Side-chain edits to a nanobody against a Campylobacterales TIR domain-containing protein

The target was a TIR domain-containing protein from Campylobacterales.

Target sequence: MPVKFVSHVDEDKDQNWFIKLTDTLSNNSVICKDLDEYKIKLEEYSSEYGFDIEVVWTKSKSLSPKNYQDLNNQMALLQEEYKNEIDEINQK

Starting nanobody sequence: QVQLQESGGGLVQPGGSLRLSCAASGFNAGAFAMSWVRQAPGEGREWVSGISWGDVWIDYADSVKGRFTIARDNVKNTLYLLMDSLKSDDTAVYYCAKFDSSKSKDYRSDFRSWGQGTQVTVSS

Modelled complex:
């Protein structure tokens, strides 16, 4: 049975977005303030379960359009970083 | 130990379709950003498509947009590339890639971030 991890996007009191990562089997959770923290924590939390995990994204109904766009922009920057890593392999 | 095993390649006529698979082991495919990358004979590697956690962020190179679809089955720990309307320019070895969460860019020291590749040949 897959262990479900919920990645819930919400805003703090200063209206900055964050991701609350919850391991739904253990009920452990952690607040991640950016995608760099999130990817590290997701790897850390999921590593004990082998391959049988599921990642689900949800967002607060009150999440502002500006903050949702900012999250999407940060994801686009991460994707560009991965593309640049491929380009670096090609350069000698 | 991280391992990636690509399969599903073959010889196909122009306009044909193929589904590539990448079976992952030693890590949770859903916990990492993953991509398909291809290398044509005599050319460098070209990023083709990427998918991130929970399938929320998916992107494609302009050269394959509208023809290729990336998908992931987390229960089988497997990444897919559905290729339609294949052209001779799509002939290449196709690799799946896992990107390290905390490491930036040292692909040369850890071959286990890439599979062995599967050959796709589009010819009449």
């Amino acid at each position: 049975m897959p262990v479900k991890f919920v990645s819930h996007v919400d805003e703090d009191k200063d209206q900055n977005w964050f991701i609350k990562l919850t391991d739904t089997l253990s009920n452990n959770s952690v607040i991640c303030k950016d995608l760099d923290e999130y990817k590290i924590k997701l790897e850390e939390y999921s590593s004990e379960y082998g391959f049988d995990i599921e990642v689900v994204w949800t967002k607060s109904k009150s999440l502002s359009p500006k903050n949702y766009q900012d999250l999407n922009n940060q994801m686009a920057l991460l994707q560009e970083e991965y593309k640049n890593e491929i380009d670096e392999i090609n350069q000698k | 130990q991280v391992q990636l095993q690509e399969s599903g390649g073959g010889l196909v006529q122009p306009g044909g379709s193929l589904r590539l698979s990448c079976a992952a082991s030693g890590f949770n495919a859903g916990a990492f950003a993953m991509s398909w990358v291809r290398q044509a004979p005599g050319e460098g590697r070209e990023w083709v498509s990427g998918i991130s956690w929970g399938d929320v962020w998916i992107d494609y190179a302009d050269s394959v947009k509208g023809r290729f679809t990336i998908a992931r089955d987390n229960v089988k720990n497997t990444l897919y590339l559905l290729m339609d309307s294949l052209k001779s320019d799509d002939t290449a070895v196709y690799y799946c890639a896992k990107f390290d969460s905390s490491k930036s860019k040292d692909y040369r020291s850890d071959f286990r971030s890439w599979g062995q590749g599967t050959q796709v040949t589009v010819s009449s």

Binding was never measured, and every structure and effect described here came from a structure prediction model.

The first mutant changed the starting nanobody, the initial reference, from G to E at position 30 in CDR1 and from I to V at position 51 in CDR2 (numbered sequentially along the chain). Predicted binding was weaker. G30 had only grazed the target's L42 and V55, and I51 its Q79. The model could not place the mutant reliably, so its new contacts were unknown. A charged side chain may have been unwelcome beside those nonpolar target residues, but the two edits were not tested apart. Neither was kept.

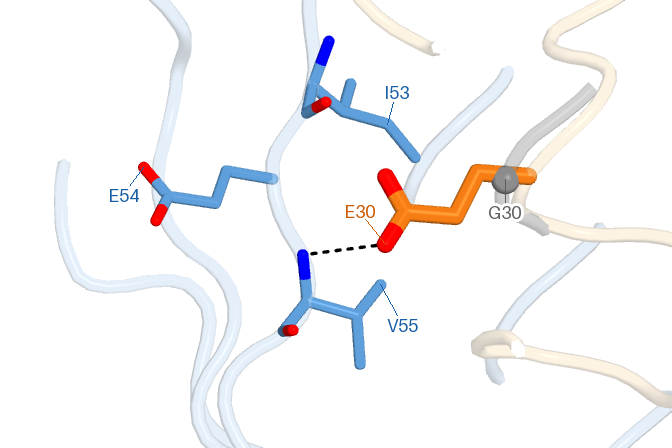
The G to E edit at position 30, with the old side chain in gray, the new one in orange and target residues I53, E54 and V55 in blue. Only one of the repeated predictions is pictured each time, with dashes for its possible hydrogen bonds; some don't hold up in repeat predictions, and the text doesn't count them.

The second mutant combined N to L at position 28 in CDR1 with G to D at position 50 in CDR2. The pair was computed to be highly unfavorable. N28 had hydrogen-bonded to the target backbone at S46, G50 and F51 while resting against F51 and I53, and the binder's G50 had lightly touched the target's Q79. No dependable complex emerged. A leucine side chain cannot form hydrogen bonds, and aspartate adds bulk and charge where there had been no side chain, so either edit could have done the harm. The reference stood.

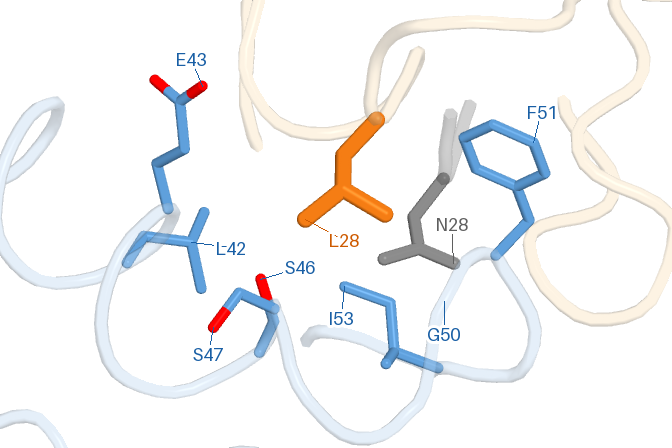
The N to L edit at position 28, with target residues including S46, G50, F51 and I53.

A single edit followed, W to K at position 57 in CDR2. By the model, this mutant was far less likely to bind. The binder's W57 had lain against the target's own W57, L71 and M75 and formed a hydrogen bond with its N72. With lysine the binding geometry became uncertain, probably because a thin, charged chain could not cover this hydrophobic patch as the broad indole ring had. The tryptophan stayed.

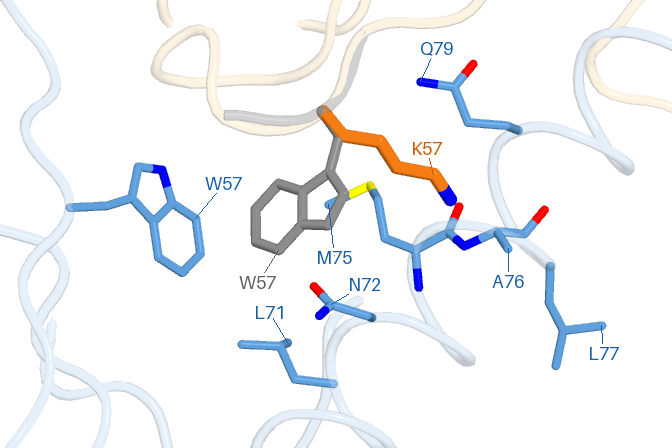
The W to K edit at position 57, laid onto the reference pose, with target residues including W57, L71, N72 and M75.

The fourth mutant carried two CDR2 edits, W to Y at position 53 and D to W at position 59. Predicted binding was much stronger. Like the tryptophan before it, Y53 contacted the target's Y38, K39, L42 and M75 and made a backbone hydrogen bond to its W57. It lost the target's L78 but gained a hydrogen bond to Y82. At position 59, a salt bridge with the target's K83 gave way to packing against M75 and Q79. Nearby, the binder's W47 also reached Q79, while its S52 lost contact with M75.

Covering the target helix with a large ring may have been worth more than the salt bridge, since charge pairs at a surface compete with water. This mutant alone could not assign the credit, however. It became the reference, with both edits.

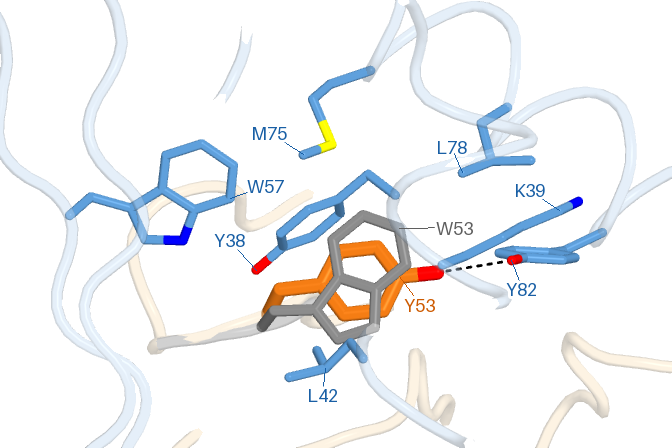
The W to Y edit at position 53, with target residues Y38, K39, L42, W57, M75, L78 and Y82.

Next came W to S at position 57 together with W to Q at position 59. These edits were computed to be strongly unfavorable. In the reference, the two rings had between them covered the target's W57, L71, M75 and Q79. Without them the model found no convincing arrangement, presumably because the smaller, polar side chains left much of that surface bare. Both edits were dropped.

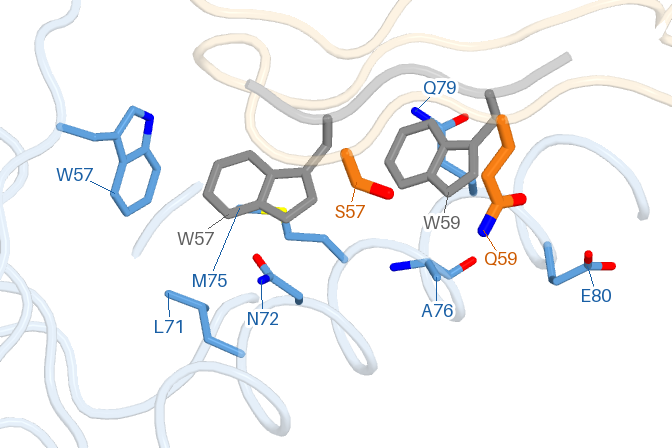
The edits W to S at position 57 and W to Q at position 59, with target residues including W57, L71, M75 and Q79.

The sixth mutant changed F to L at position 99 in CDR3, and predicted binding was weaker. F99 had spanned the target's Y82 and I86, a helical turn apart, whereas L99 reached only Y82. The binder's F111 picked up contacts with the target's Y82 and E85, apparently without making up the difference. Hydrophobicity alone seemed insufficient here without the reach of the phenyl ring, and F99 was retained.

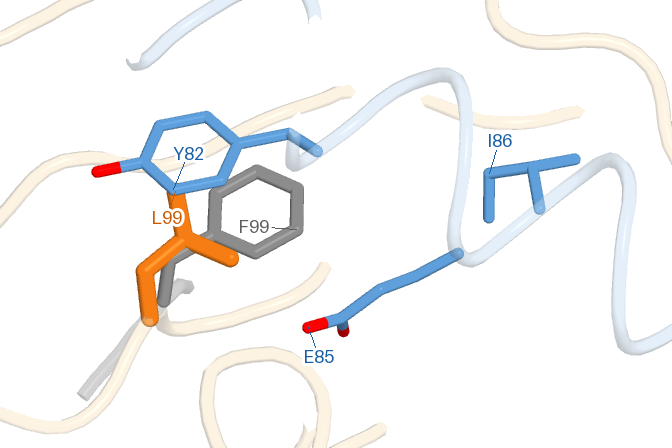
The F to L edit at position 99, with target residues Y82, E85 and I86.

The edit W to Q at position 57 was then made alone. It left the nanobody far less likely to bind, by the model. No trustworthy complex was obtained to show what replaced the ring's contacts with the target's W57, L71 and M75. Glutamine can donate a hydrogen bond as tryptophan does, so the result suggested that the large nonpolar face mattered more. The reference was unchanged.

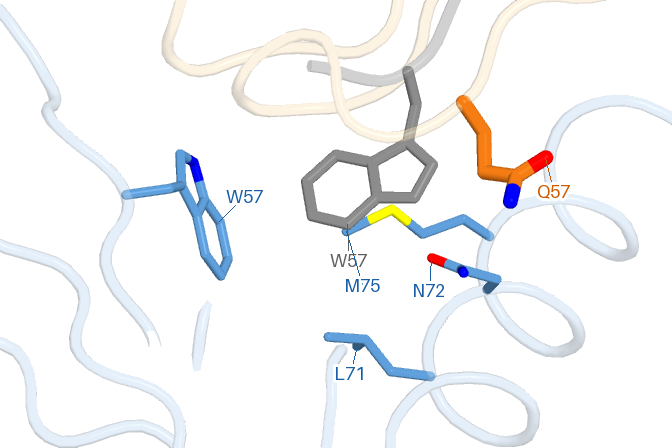
The W to Q edit at position 57, with target residues W57, L71, N72 and M75.

The eighth mutant paired F to N at position 32 in CDR1 with G to M at position 54 in CDR2. Predicted binding was much weaker. F32 had leaned on the target's E43, and G54 had just brushed its V55. The mutant's position on the target was unresolved. Asparagine may have offered too little packing surface, or methionine may have crowded the loop against the target strand. Neither edit was carried forward.

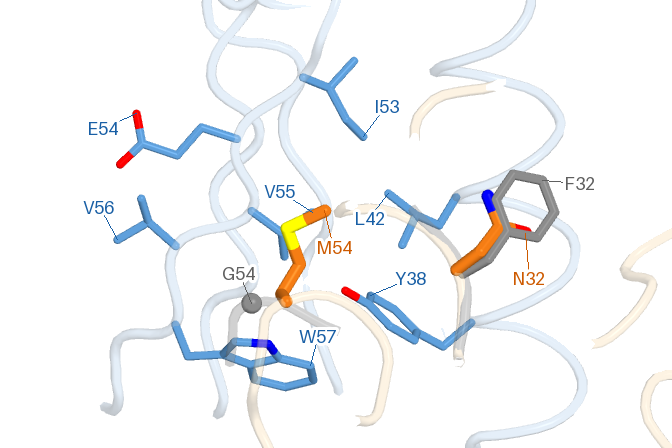
The edits F to N at position 32 and G to M at position 54, laid onto the reference pose, with target residues including L42, V55 and W57.

Another single edit, W to I at position 57, was computed to be very unfavorable. Isoleucine is hydrophobic, like the target's W57, L71 and M75 that the tryptophan had covered, yet the model could not settle on a complex. Taken with lysine, serine and glutamine, this implied that the site needed the size and flatness of the ring as well as its nonpolar character. The edit was discarded.

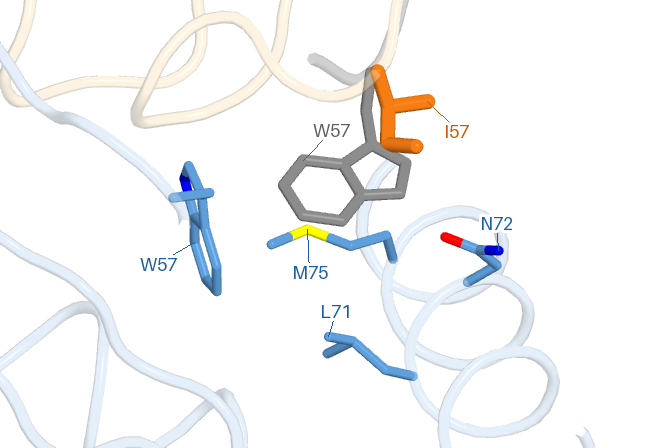
The W to I edit at position 57, laid onto the reference pose, with target residues W57, L71, N72 and M75.

The tenth mutant joined N to I at position 28 with S to Y at position 102 in CDR3. The model rated it far less likely to bind. In the reference, N28 had hydrogen-bonded to the target backbone at S46 and F51 and touched I53, while S102 had skimmed the target's I40. The mutant gave no reliable structure to inspect. As with leucine earlier, a nonpolar residue at position 28 could not supply those bonds, although the bulky tyrosine might also have interfered. Both edits were set aside.

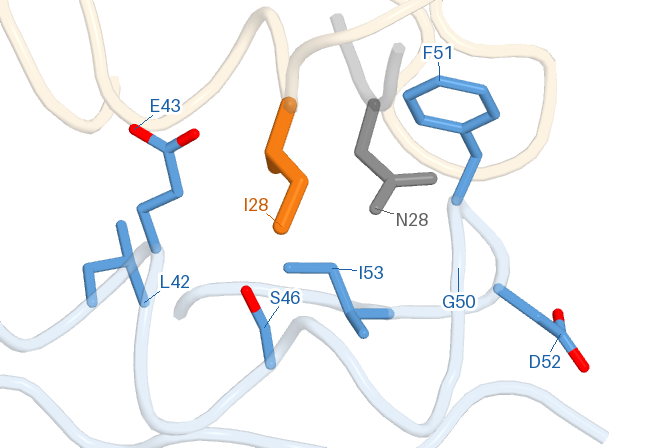
The N to I edit at position 28, with target residues including S46, G50, F51 and I53.

The following mutant had N to S at position 28 and S to L at position 52 in CDR2. Its predicted binding was stronger. S28 kept the contact with the target's I53 and replaced the bonds to S46 and F51 with hydrogen bonds from its own side chain and backbone to the backbone of the target's G50. S52 had made no lasting contact, but L52 settled against the target's M75 and Y82, while the neighboring Y53 lost M75. Leucine plausibly filled a hydrophobic gap as serine preserved a polar attachment, though their contributions were not separated. This mutant became the reference.

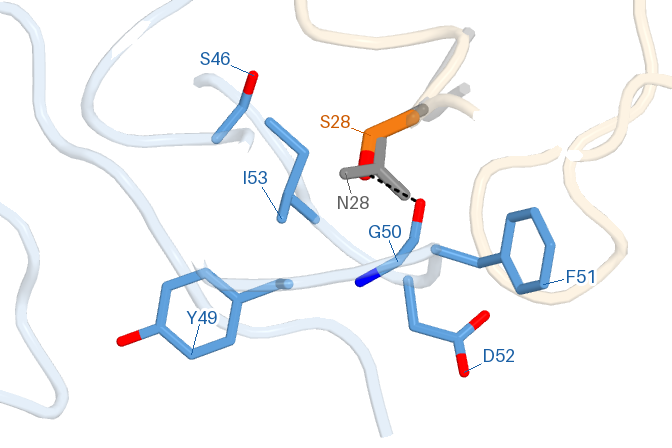
The N to S edit at position 28, with target residues including S46, G50, F51 and I53.

The twelfth mutant changed Y to W at position 53, restoring the starting residue. The edit was computed to be favorable. W53 gave up tyrosine's hydrogen bond to the target's Y82 but kept the contacts with Y38, K39, L42 and L78 and the backbone hydrogen bond to the target's W57. It also reached the target's V55 and M75, and the binder's framework residue N74 came against E54.

The larger ring appeared to fill this mostly hydrophobic pocket more completely. That pointed to W59 as the likely source of the fourth mutant's gain, with the caution that positions 28 and 52 had changed in between. The mutant with W53 became the new reference.

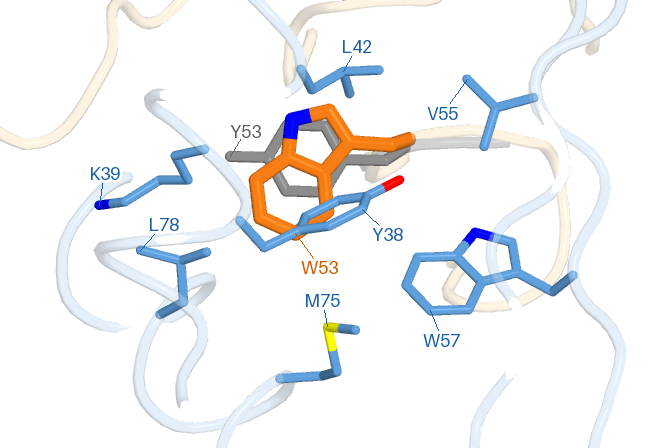
The Y to W edit at position 53, with target residues Y38, K39, L42, V55, W57, M75 and L78.

The next edits were A to G at position 33 in CDR1 and F to Y at position 99. Together they weakened predicted binding. A33 had touched the target's Y82, whereas G33 made no stable contact. Y99 stayed against Y82 and formed a hydrogen bond with the target's Q79, but lost I86. In the binder's framework, N77 gained contact with the target's F51 and N74 parted from E54. The new hydrogen bond may not have repaid the lost nonpolar packing, and the reference kept A33 and F99.

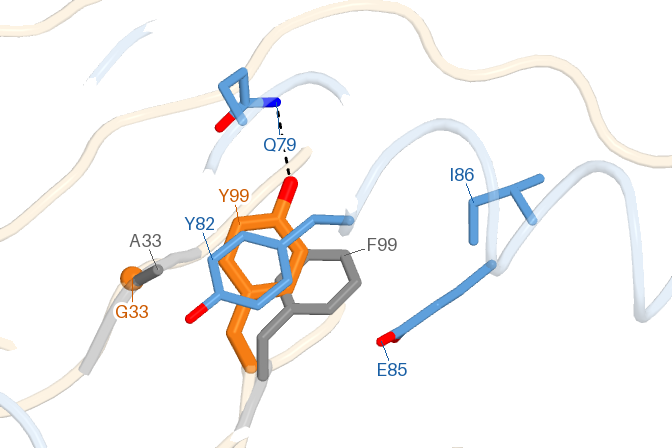
The edits A to G at position 33 and F to Y at position 99, with target residues Q79, Y82, E85 and I86.

With G to A at position 50, the nanobody was less likely to bind, by the model. Alanine made only glancing contact with the target's Q79, as glycine had, and the binder's N74 lost its contact with E54. These contacts did not clearly explain the result. Glycine was kept.

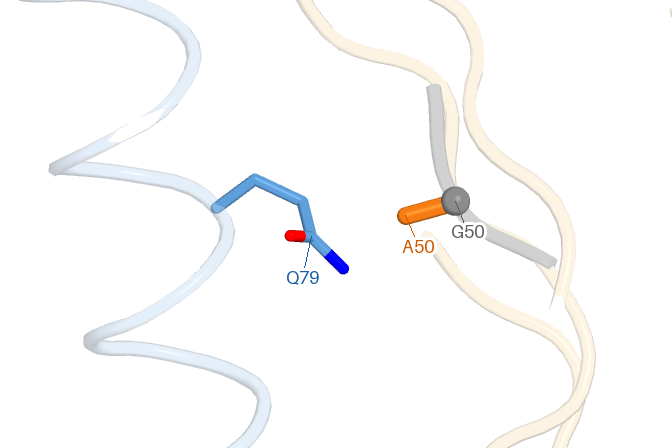
The G to A edit at position 50, with target residue Q79.

The fifteenth mutant combined L to I at position 52 with G to P at position 54. The combination was computed to be highly unfavorable. L52 had rested on the target's M75 and Y82, and G54 had sat at the edge of its V55 and W57. The model could not position the mutant with any certainty. Isoleucine branches close to the backbone and proline restricts it, so either might have distorted the loop around the binder's W53. Neither was adopted.

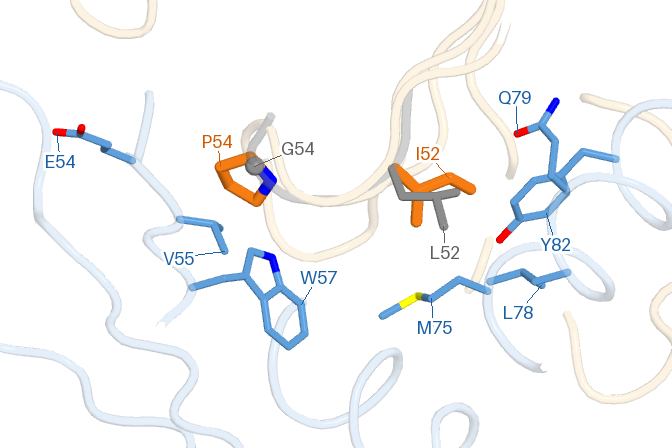
The edits L to I at position 52 and G to P at position 54, laid onto the reference pose, with target residues including V55, W57, M75 and Y82.

The sixteenth mutant carried G to L at position 54 and S to T at position 102. Predicted binding was weaker. L54 pressed against the target's W57, which glycine had only grazed, and T102 lost serine's faint contact with the target's I40. The binder's W53 exchanged its backbone hydrogen bond to the target's W57 for packing and lost V55, while the binder's V56 also left that tryptophan. Elsewhere, the binder's W47 reached I86 and its S101 gained a backbone hydrogen bond to E43. A side chain at position 54 may have disturbed the fit of CDR2 along the target strand, though the threonine could not be ruled out. The reference stood.

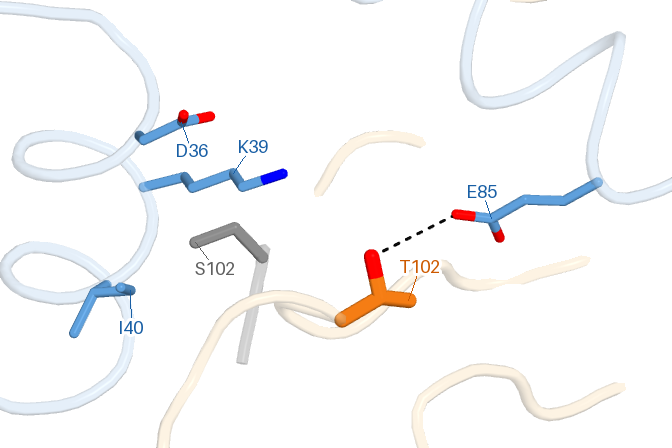
The S to T edit at position 102, with target residues D36, K39, I40 and E85.

The best design overall was therefore the twelfth mutant, whose predicted binding was much stronger than that of the start. Its net edits were N to S at position 28, S to L at position 52 and D to W at position 59, and its complex was modelled with confidence.

Final nanobody sequence: QVQLQESGGGLVQPGGSLRLSCAASGFSAGAFAMSWVRQAPGEGREWVSGILWGDVWIWYADSVKGRFTIARDNVKNTLYLLMDSLKSDDTAVYYCAKFDSSKSKDYRSDFRSWGQGTQVTVSS

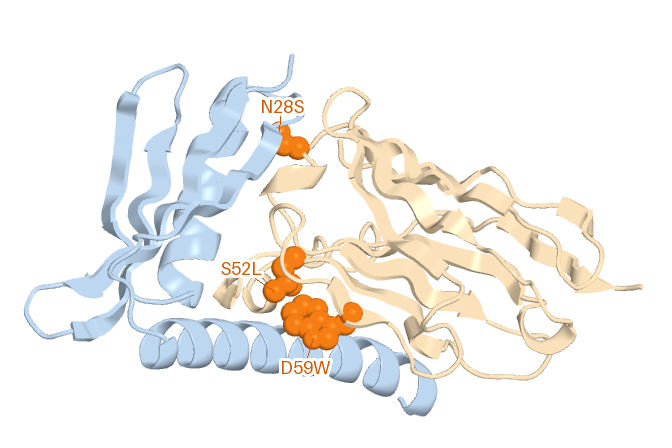
The whole final complex, with the target in pale blue, the binder in pale orange and the side chains that differ from the start as orange spheres.

Against this target, the predictions favored a CDR2 with large hydrophobic side chains gathered around the target's M75. The binder's W53 filled the pocket lined by Y38, L42, V55 and L78, and its W57 covered the target's W57 and L71. L52 bridged to the target's Y82, and W59 lay along A76 and Q79. Outside CDR2, the model preferred phenylalanine at position 99, spanning the target's Y82 and I86. It also appeared to favor a small polar residue at position 28 beside the target loop, although S28 retained only its contact with I53 in the final complex.

The clearest thing to avoid was replacing the binder's W57, since every substitute made predicted binding much weaker. The predictions also favored keeping glycine at position 50. On the less direct evidence of paired edits, they argued against replacing glycine at position 54, putting an aliphatic residue at position 28, or trimming the packing side chains at positions 32 and 33.